Student: What are the two sequences?

Tutor: The target, an AfsR/SARP family transcriptional regulator from Coprococcus comes: MSDHLPVLKVRLFGGFSASYGEIPVSFGRNTTTKAMKLLQILLYHGDTGISRDKLLDELYGREELADAANNLRVTAHRLKKIIVDAGLPSHDYINIKKGIYRWDAPMPTEVDAHQFKVLSKDVQTCTDKVKSWHFLRRSV

The starting minibinder, 73 residues long: SELDRIAERYERETKRLIREAKDPEIKRLLKKLLRYVNKSKETRSEVIKRIILKPIKKLIEQLETAVYISNNQ

Computed backbone of the complex, before any changes:
Amino acid sequence: MSDHLPVLKVRLFGGFSASYGEIPVSFGRNTTTKAMKLLQILLYHGDTGISRDKLLDELYGREELADAANNLRVTAHRLKKIIVDAGLPSHDYINIKKGIYRWDAPMPTEVDAHQFKVLSKDVQTCTDKVKSWHFLRRSV
Amino acid sequence: SELDRIAERYERETKRLIREAKDPEIKRLLKKLLRYVNKSKETRSEVIKRIILKPIKKLIEQLETAVYISNNQ
Repeated sequence: MSDHLPVLKVRLFGGFSASYGEIPVSFGRNTTTKAMKLLQILLYHGDTGISRDKLLDELYGREELADAANNLRVTAHRLKKIIVDAGLPSHDYINIKKGIYRWDAPMPTEVDAHQFKVLSKDVQTCTDKVKSWHFLRRSV
Repeated sequence: SELDRIAERYERETKRLIREAKDPEIKRLLKKLLRYVNKSKETRSEVIKRIILKPIKKLIEQLETAVYISNNQ
């Protein structure tokens, strides 16, 4: 049954949207909840994941919740159910190991924002080359 | 909003660096960065906008340094 699964395509830039294969995915009417924000953060970070502390900062920001860590656990539990209820295959989509939260899906997941990581690498390579040339010139 | 003002500042800074850069590769990278600055302005999710603007700032700073060094070579 799960030997061949369609691609989950996600758009984070602009309005948030997702399609599974060619079928739009609806996560319910309350798309602005903490669960939806958590989903967007996890999709942005992808399989590299995000540490719990950084995730708490990104999700809650300046809000000081007495028990933010427990609130995150509850929110993650809710999100796992919301994803399956939206019609995606039954699976444990949020992997938590050694304090790292990762998107862990049984289907290929394509996120528009992941192309930004390519730019970041290209800029780092370019700036490293420019700085190396500058250093060598000064050394001569 | 504050995030919108930040994105507009980054747009202006990126456009300025595009005009100043002499190196074609640096200019090309700046033009790609401008596309993501524009995408950040179009993003309705405050959390995603906030997450994206942090690395955009870092990239602007890195490319600004590269523009100045490369222009003086």

Student: Where do they meet?

Tutor: Binder helices 2 and 3 cover a largely hydrophobic target surface including F13, I41, Y44, F116, L119 and V123, while their connecting loop hydrogen-bonds to target G14 and Q40. All structures and binding effects here are computed, not measured. Each mutant carries substitutions in the template, the best binder so far.

Student: Is binding enhanced by E25->Q with I51->E?

Tutor: No, it is predicted to diminish. Binder I51, in helix 3, packs against target I41, Y44 and E58. Glutamate keeps only Y44 and puts a negative charge near E58, a likely penalty. Position 25 stays peripheral, and the template is unchanged.

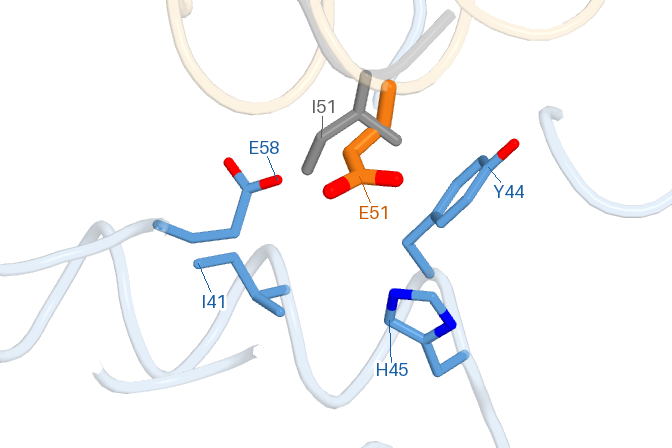
I51->E beside target I41, Y44 and E58, with the old side chain gray, the new one orange and target residues blue. Throughout, dashed lines are the polar contacts of just the one model drawn; the text goes by what most predictions agree on, which may be fewer bonds.

Student: What happens when the binder carries R44->E and I52->V?

Tutor: Predicted binding improves, making this the template. In the loop, glutamate keeps the backbone hydrogen bond to target G14 and adds packing against G14 and G15. Valine retains target F13 and Y44 and adds F116. Either closer fit could be responsible.

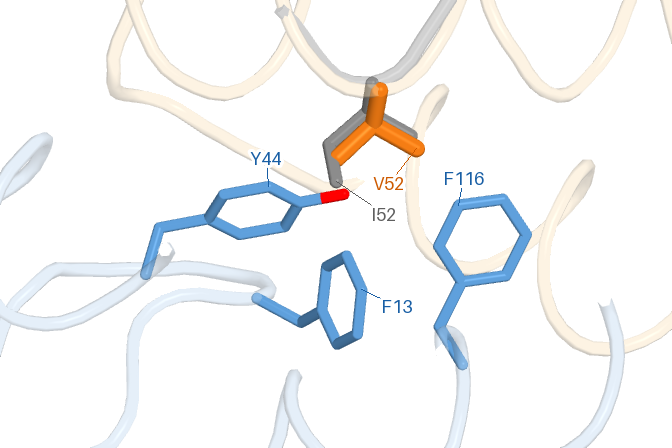
I52->V with target F13, Y44 and F116.

Student: Compared with the template, has L63->M with I69->L improved binding?

Tutor: No, predicted binding is on a par. Methionine still rests on target V123, while leucine keeps target V130 and H134 and adds K131. These helix 3 positions seem to tolerate similar hydrophobic side chains. Neither substitution is kept.

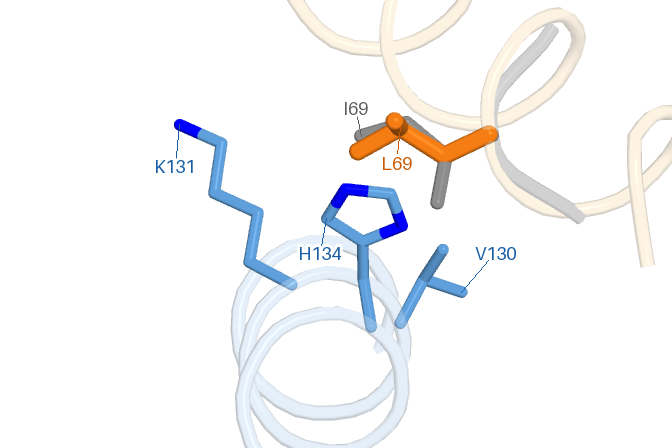
I69->L with target V130, K131 and H134.

Student: How does the mutant with L33->I, E46->R and P55->R stack up?

Tutor: Far behind in the prediction, so it is dropped. In the template, binder L33 touches target L119, P55 touches target F116, and E46 has no stable partner. A long, charged arginine might crowd F116, but the mutant's placement is too uncertain to establish a cause.

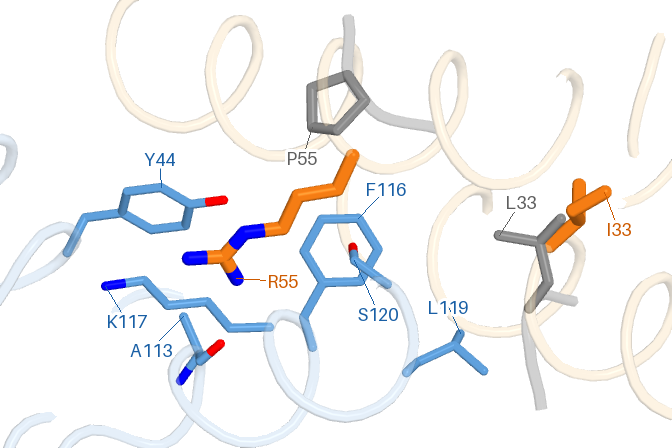
P55->R and L33->I laid onto the template's pose, near target Y44, F116 and L119.

Student: Do K32->L and E42->D enhance binding?

Tutor: No, it is modelled as essentially unaltered, and the template stands. Both lysine and leucine in helix 2 offer a hydrocarbon surface to target L119. Either acid at 42 only grazes target G14.

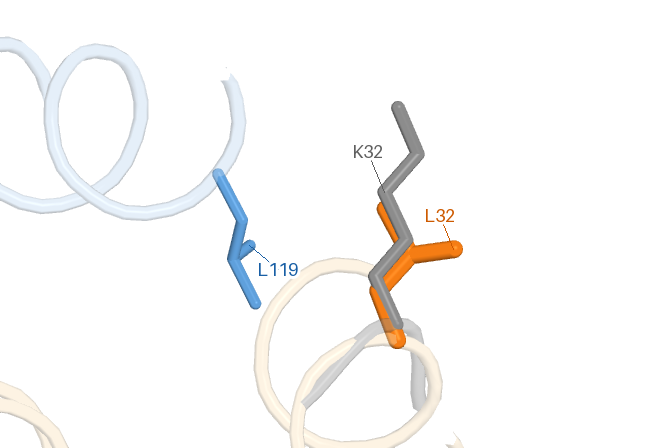
K32->L beside target L119.

Student: What happens with I48->L and L63->H?

Tutor: Predicted binding deteriorates sharply, so both are discarded. Leucine keeps target L12 and Q40 and adds Y44; histidine keeps target V123 and hydrogen-bonds to T127. However, binder E44 loses its hold on target G14 and G15. Reshaping position 48 may disturb the nearby loop, or polar histidine may suit V123 poorly.

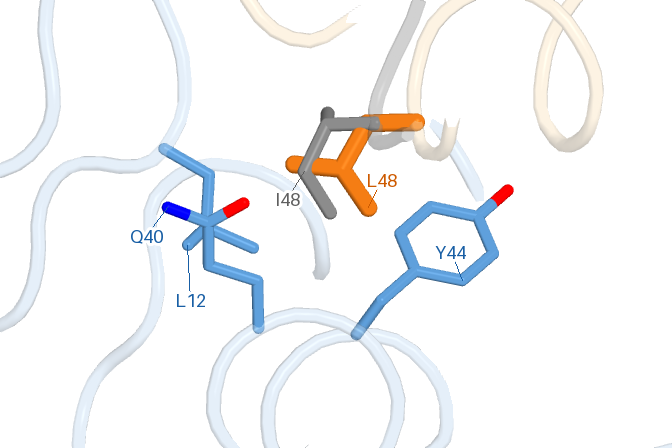
I48->L with target L12, Q40 and Y44.

Student: Do R35->V, L59->N and Q73->M improve on the template?

Tutor: Yes, computed binding improves, and all three are carried forward. Asparagine in helix 3 gives up target F116 and L119 but hydrogen-bonds to S120, staying against V123. The terminal methionine packs on target W133, which glutamine only brushed, while position 35 has no lasting contact. A polar partner for serine and a hydrophobic one for tryptophan are both plausible gains.

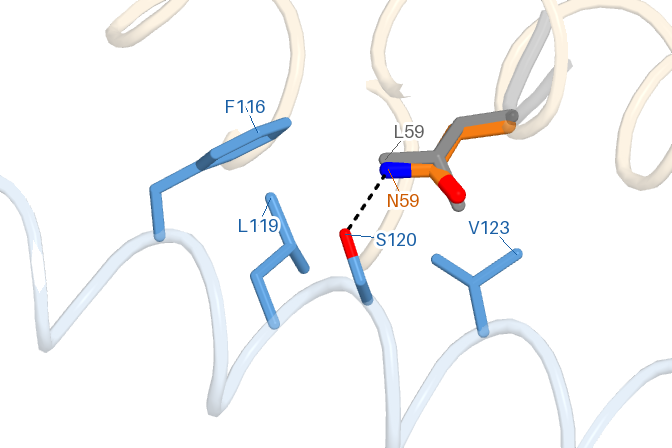
L59->N with target F116, L119, S120 and V123.

Student: How does Y36->H with V47->P stack up?

Tutor: Far behind, by prediction, and neither is kept. Histidine in helix 2 retains target Q115, F116 and L119 but loses F13. Proline still touches target K37 and I41, yet binder T43 loses its hydrogen bond to target G14. A more polar ring or a constrained start to helix 3 could be responsible.

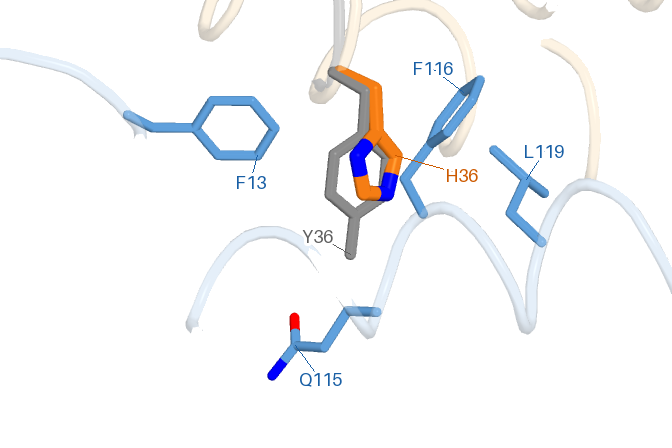
Y36->H with target F13, Q115, F116 and L119.

Student: Is binding enhanced by E42->D, N59->H and N72->Q?

Tutor: No, it is predicted to be essentially unaltered, so the template remains. Histidine preserves the hydrogen bond to target S120 and adds F116, though binder T43 loses its bond to target G14. Positions 42 and 72 still only skim the target.

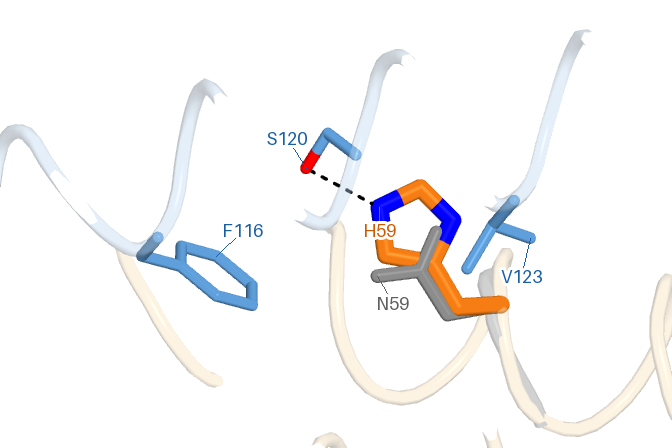
N59->H with target F116, S120 and V123.

Student: What happens with K58->R and Q62->L?

Tutor: Predicted binding stays level, and neither is adopted. Leucine still packs against target V123 and T127 but cannot make glutamine's hydrogen bond to target Q124. Arginine, a helical turn away, now bonds to Q124, perhaps compensating.

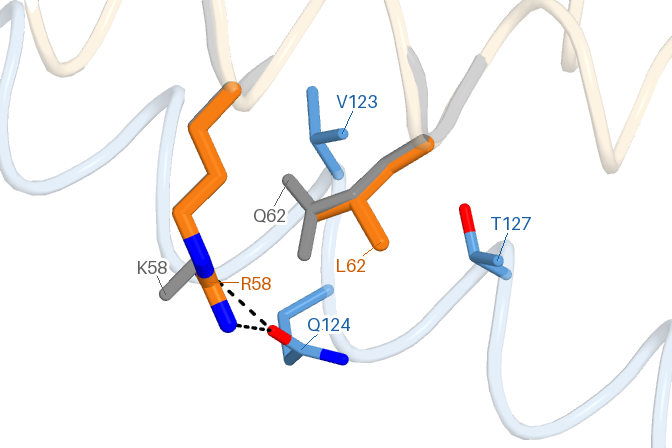
Q62->L and K58->R with target V123, Q124 and T127.

Student: Against the template, has E42->I with Q62->H improved binding?

Tutor: No, it is computed to be on a par, and the template holds. Histidine keeps the hydrogen bond to target Q124 and the contact with T127, while leaving V123. Isoleucine, like glutamate, hardly reaches target G14.

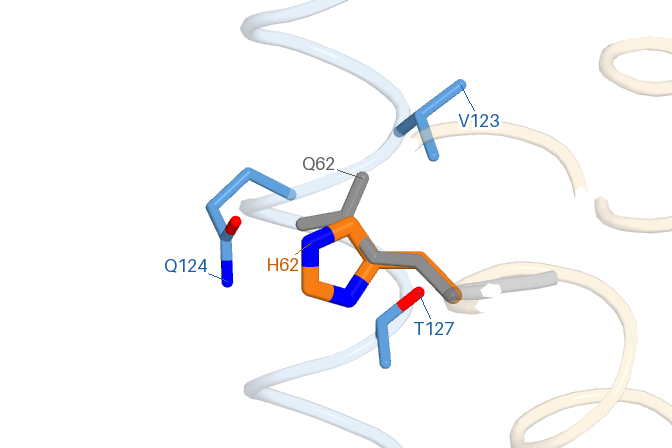
Q62->H with target V123, Q124 and T127.

Student: Where does S70->T with M73->S stand?

Tutor: Roughly level in the prediction, so neither is kept. Threonine's extra methyl group accompanies new packing on target V130, while serine loses methionine's contact with target W133. These may cancel, or the binder's tail may matter little.

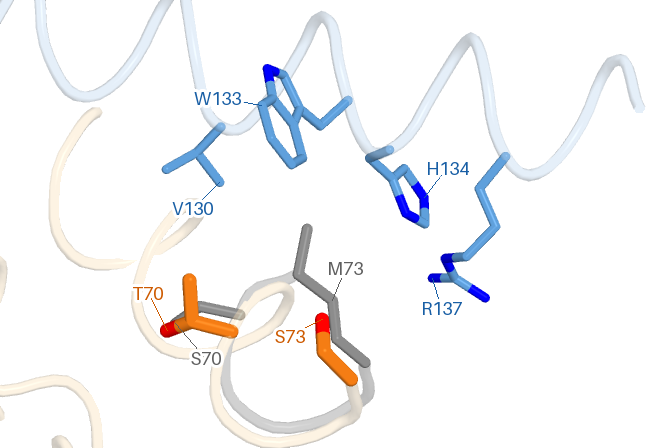
M73->S and S70->T with target V130, W133, H134 and R137.

Student: Do E2->R and K58->R enhance binding?

Tutor: No, predicted binding is essentially unaltered, as is the template. Position 2, in helix 1, has no steady partner before or after. This time arginine 58 makes no bond to target Q124, so that interaction looks unreliable.

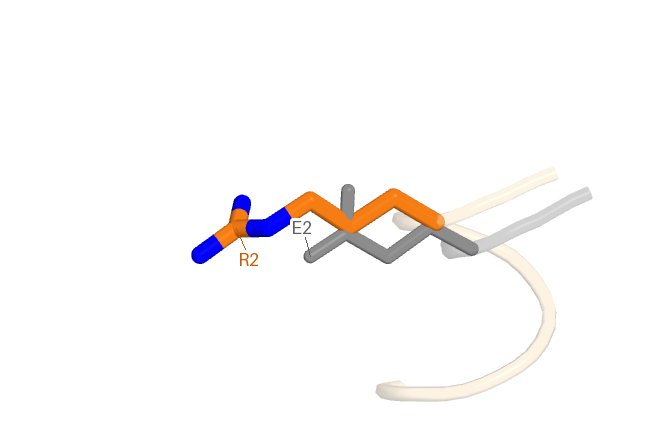
E2->R, with no target residue close enough to draw.

Student: What happens with Y36->L and T43->I?

Tutor: Predicted binding stays level, and the template is retained. The pose shifts: leucine keeps target F116 and L119 but trades F13 and Q115 for S120 and V123. Isoleucine cannot make threonine's hydrogen bond to target G14, but covers F13. Hydrophobic packing seems to be redistributed without net gain.

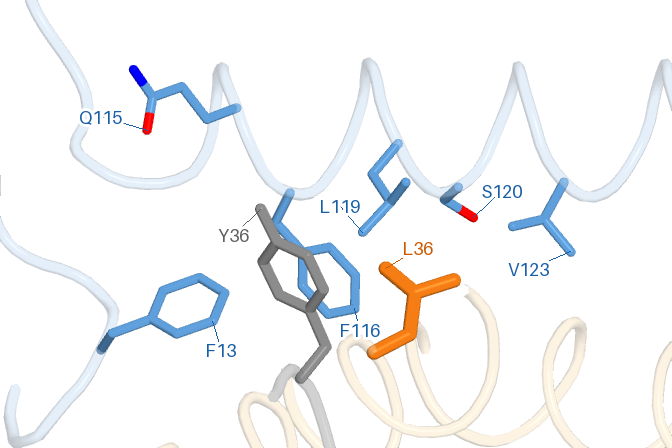
Y36->L with target F13, Q115, F116, L119, S120 and V123.

Student: Do K39->A and P55->G improve binding over the template?

Tutor: Yes, predicted binding improves, and this becomes the template. Alanine in helix 2 still touches target F13, while glycine largely relinquishes target F116. Binder E42 gains a backbone hydrogen bond to target G14 as T43 loses its own. Removing bulk or helix 3's proline might let the binder settle, but the contacts give no clear explanation.

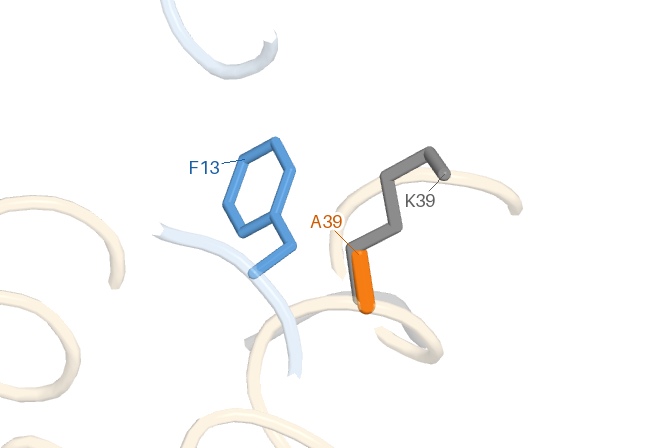
K39->A beside target F13.

Student: How does E42->N with I56->L stack up?

Tutor: Roughly level, as modelled, so neither is kept. Position 42 bonds to target G14 through its backbone, which asparagine preserves. Leucine meets target F116 as isoleucine does. The salt bridge from binder K54 to target D57 disappears without evident cost.

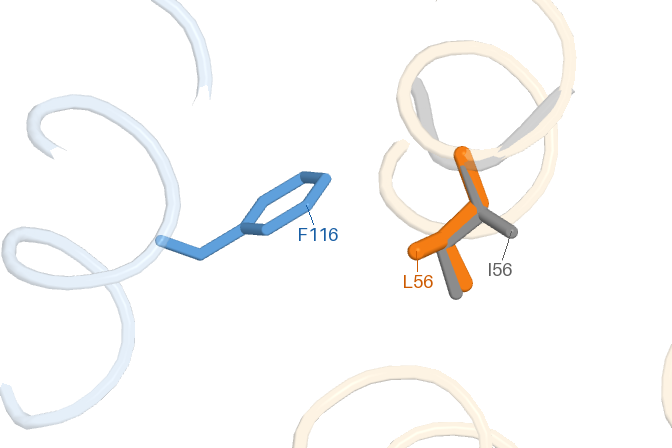
I56->L beside target F116.

Student: Is binding enhanced by N59->Y with L63->E?

Tutor: No, it is predicted to diminish, and both are dropped. Tyrosine reaches target F116 and L119 and hydrogen-bonds to the target backbone, but leaves V123. Glutamate puts a charge against that hydrophobic valine, and binder Q62 loses target T127. The charge is a plausible cause, though tyrosine's bulk may contribute.

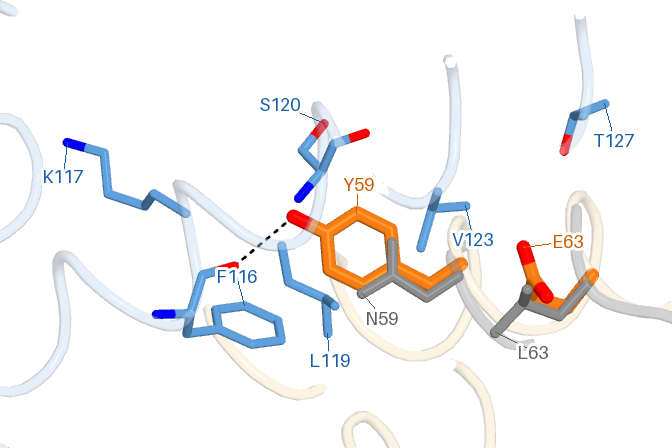
N59->Y and L63->E with target F116, L119, S120, V123 and T127.

Student: Which design is best overall?

Tutor: The one combining R35->V, K39->A, R44->E, I52->V, P55->G, L59->N and Q73->M. It has a confidently modelled interface and is predicted to bind far better than the start: SELDRIAERYERETKRLIREAKDPEIKRLLKKLLVYVNASKETESEVIKRIVLKGIKKNIEQLETAVYISNNM

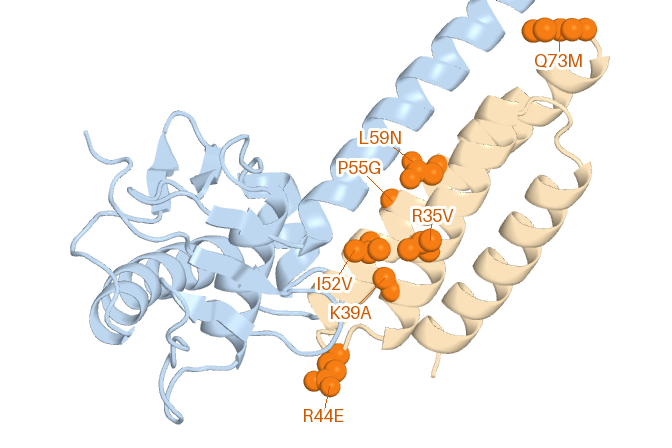
The final complex, with the target pale blue, the binder pale orange and changed side chains as orange spheres.

Student: What does this target want from a binder?

Tutor: The predictions favor hydrophobic side chains at binder 33, 36, 52 and 56 over target F13, F116 and L119, at 47, 48 and 51 against target L12, I41 and Y44, and at 63 against target V123. They also favor backbone hydrogen bonds from binder 42 and 44 to target G14, small residues at 39 and 55, and asparagine or histidine at 59 facing target S120. Binder 32, 62 and the tail tolerate more variety.

They argue against acids at binder 51 or 63, histidine at 36 or 63, proline at 47, leucine at 48 and arginine at 55. Each comes with other substitutions, so these warnings, like the individual gains, remain inferences.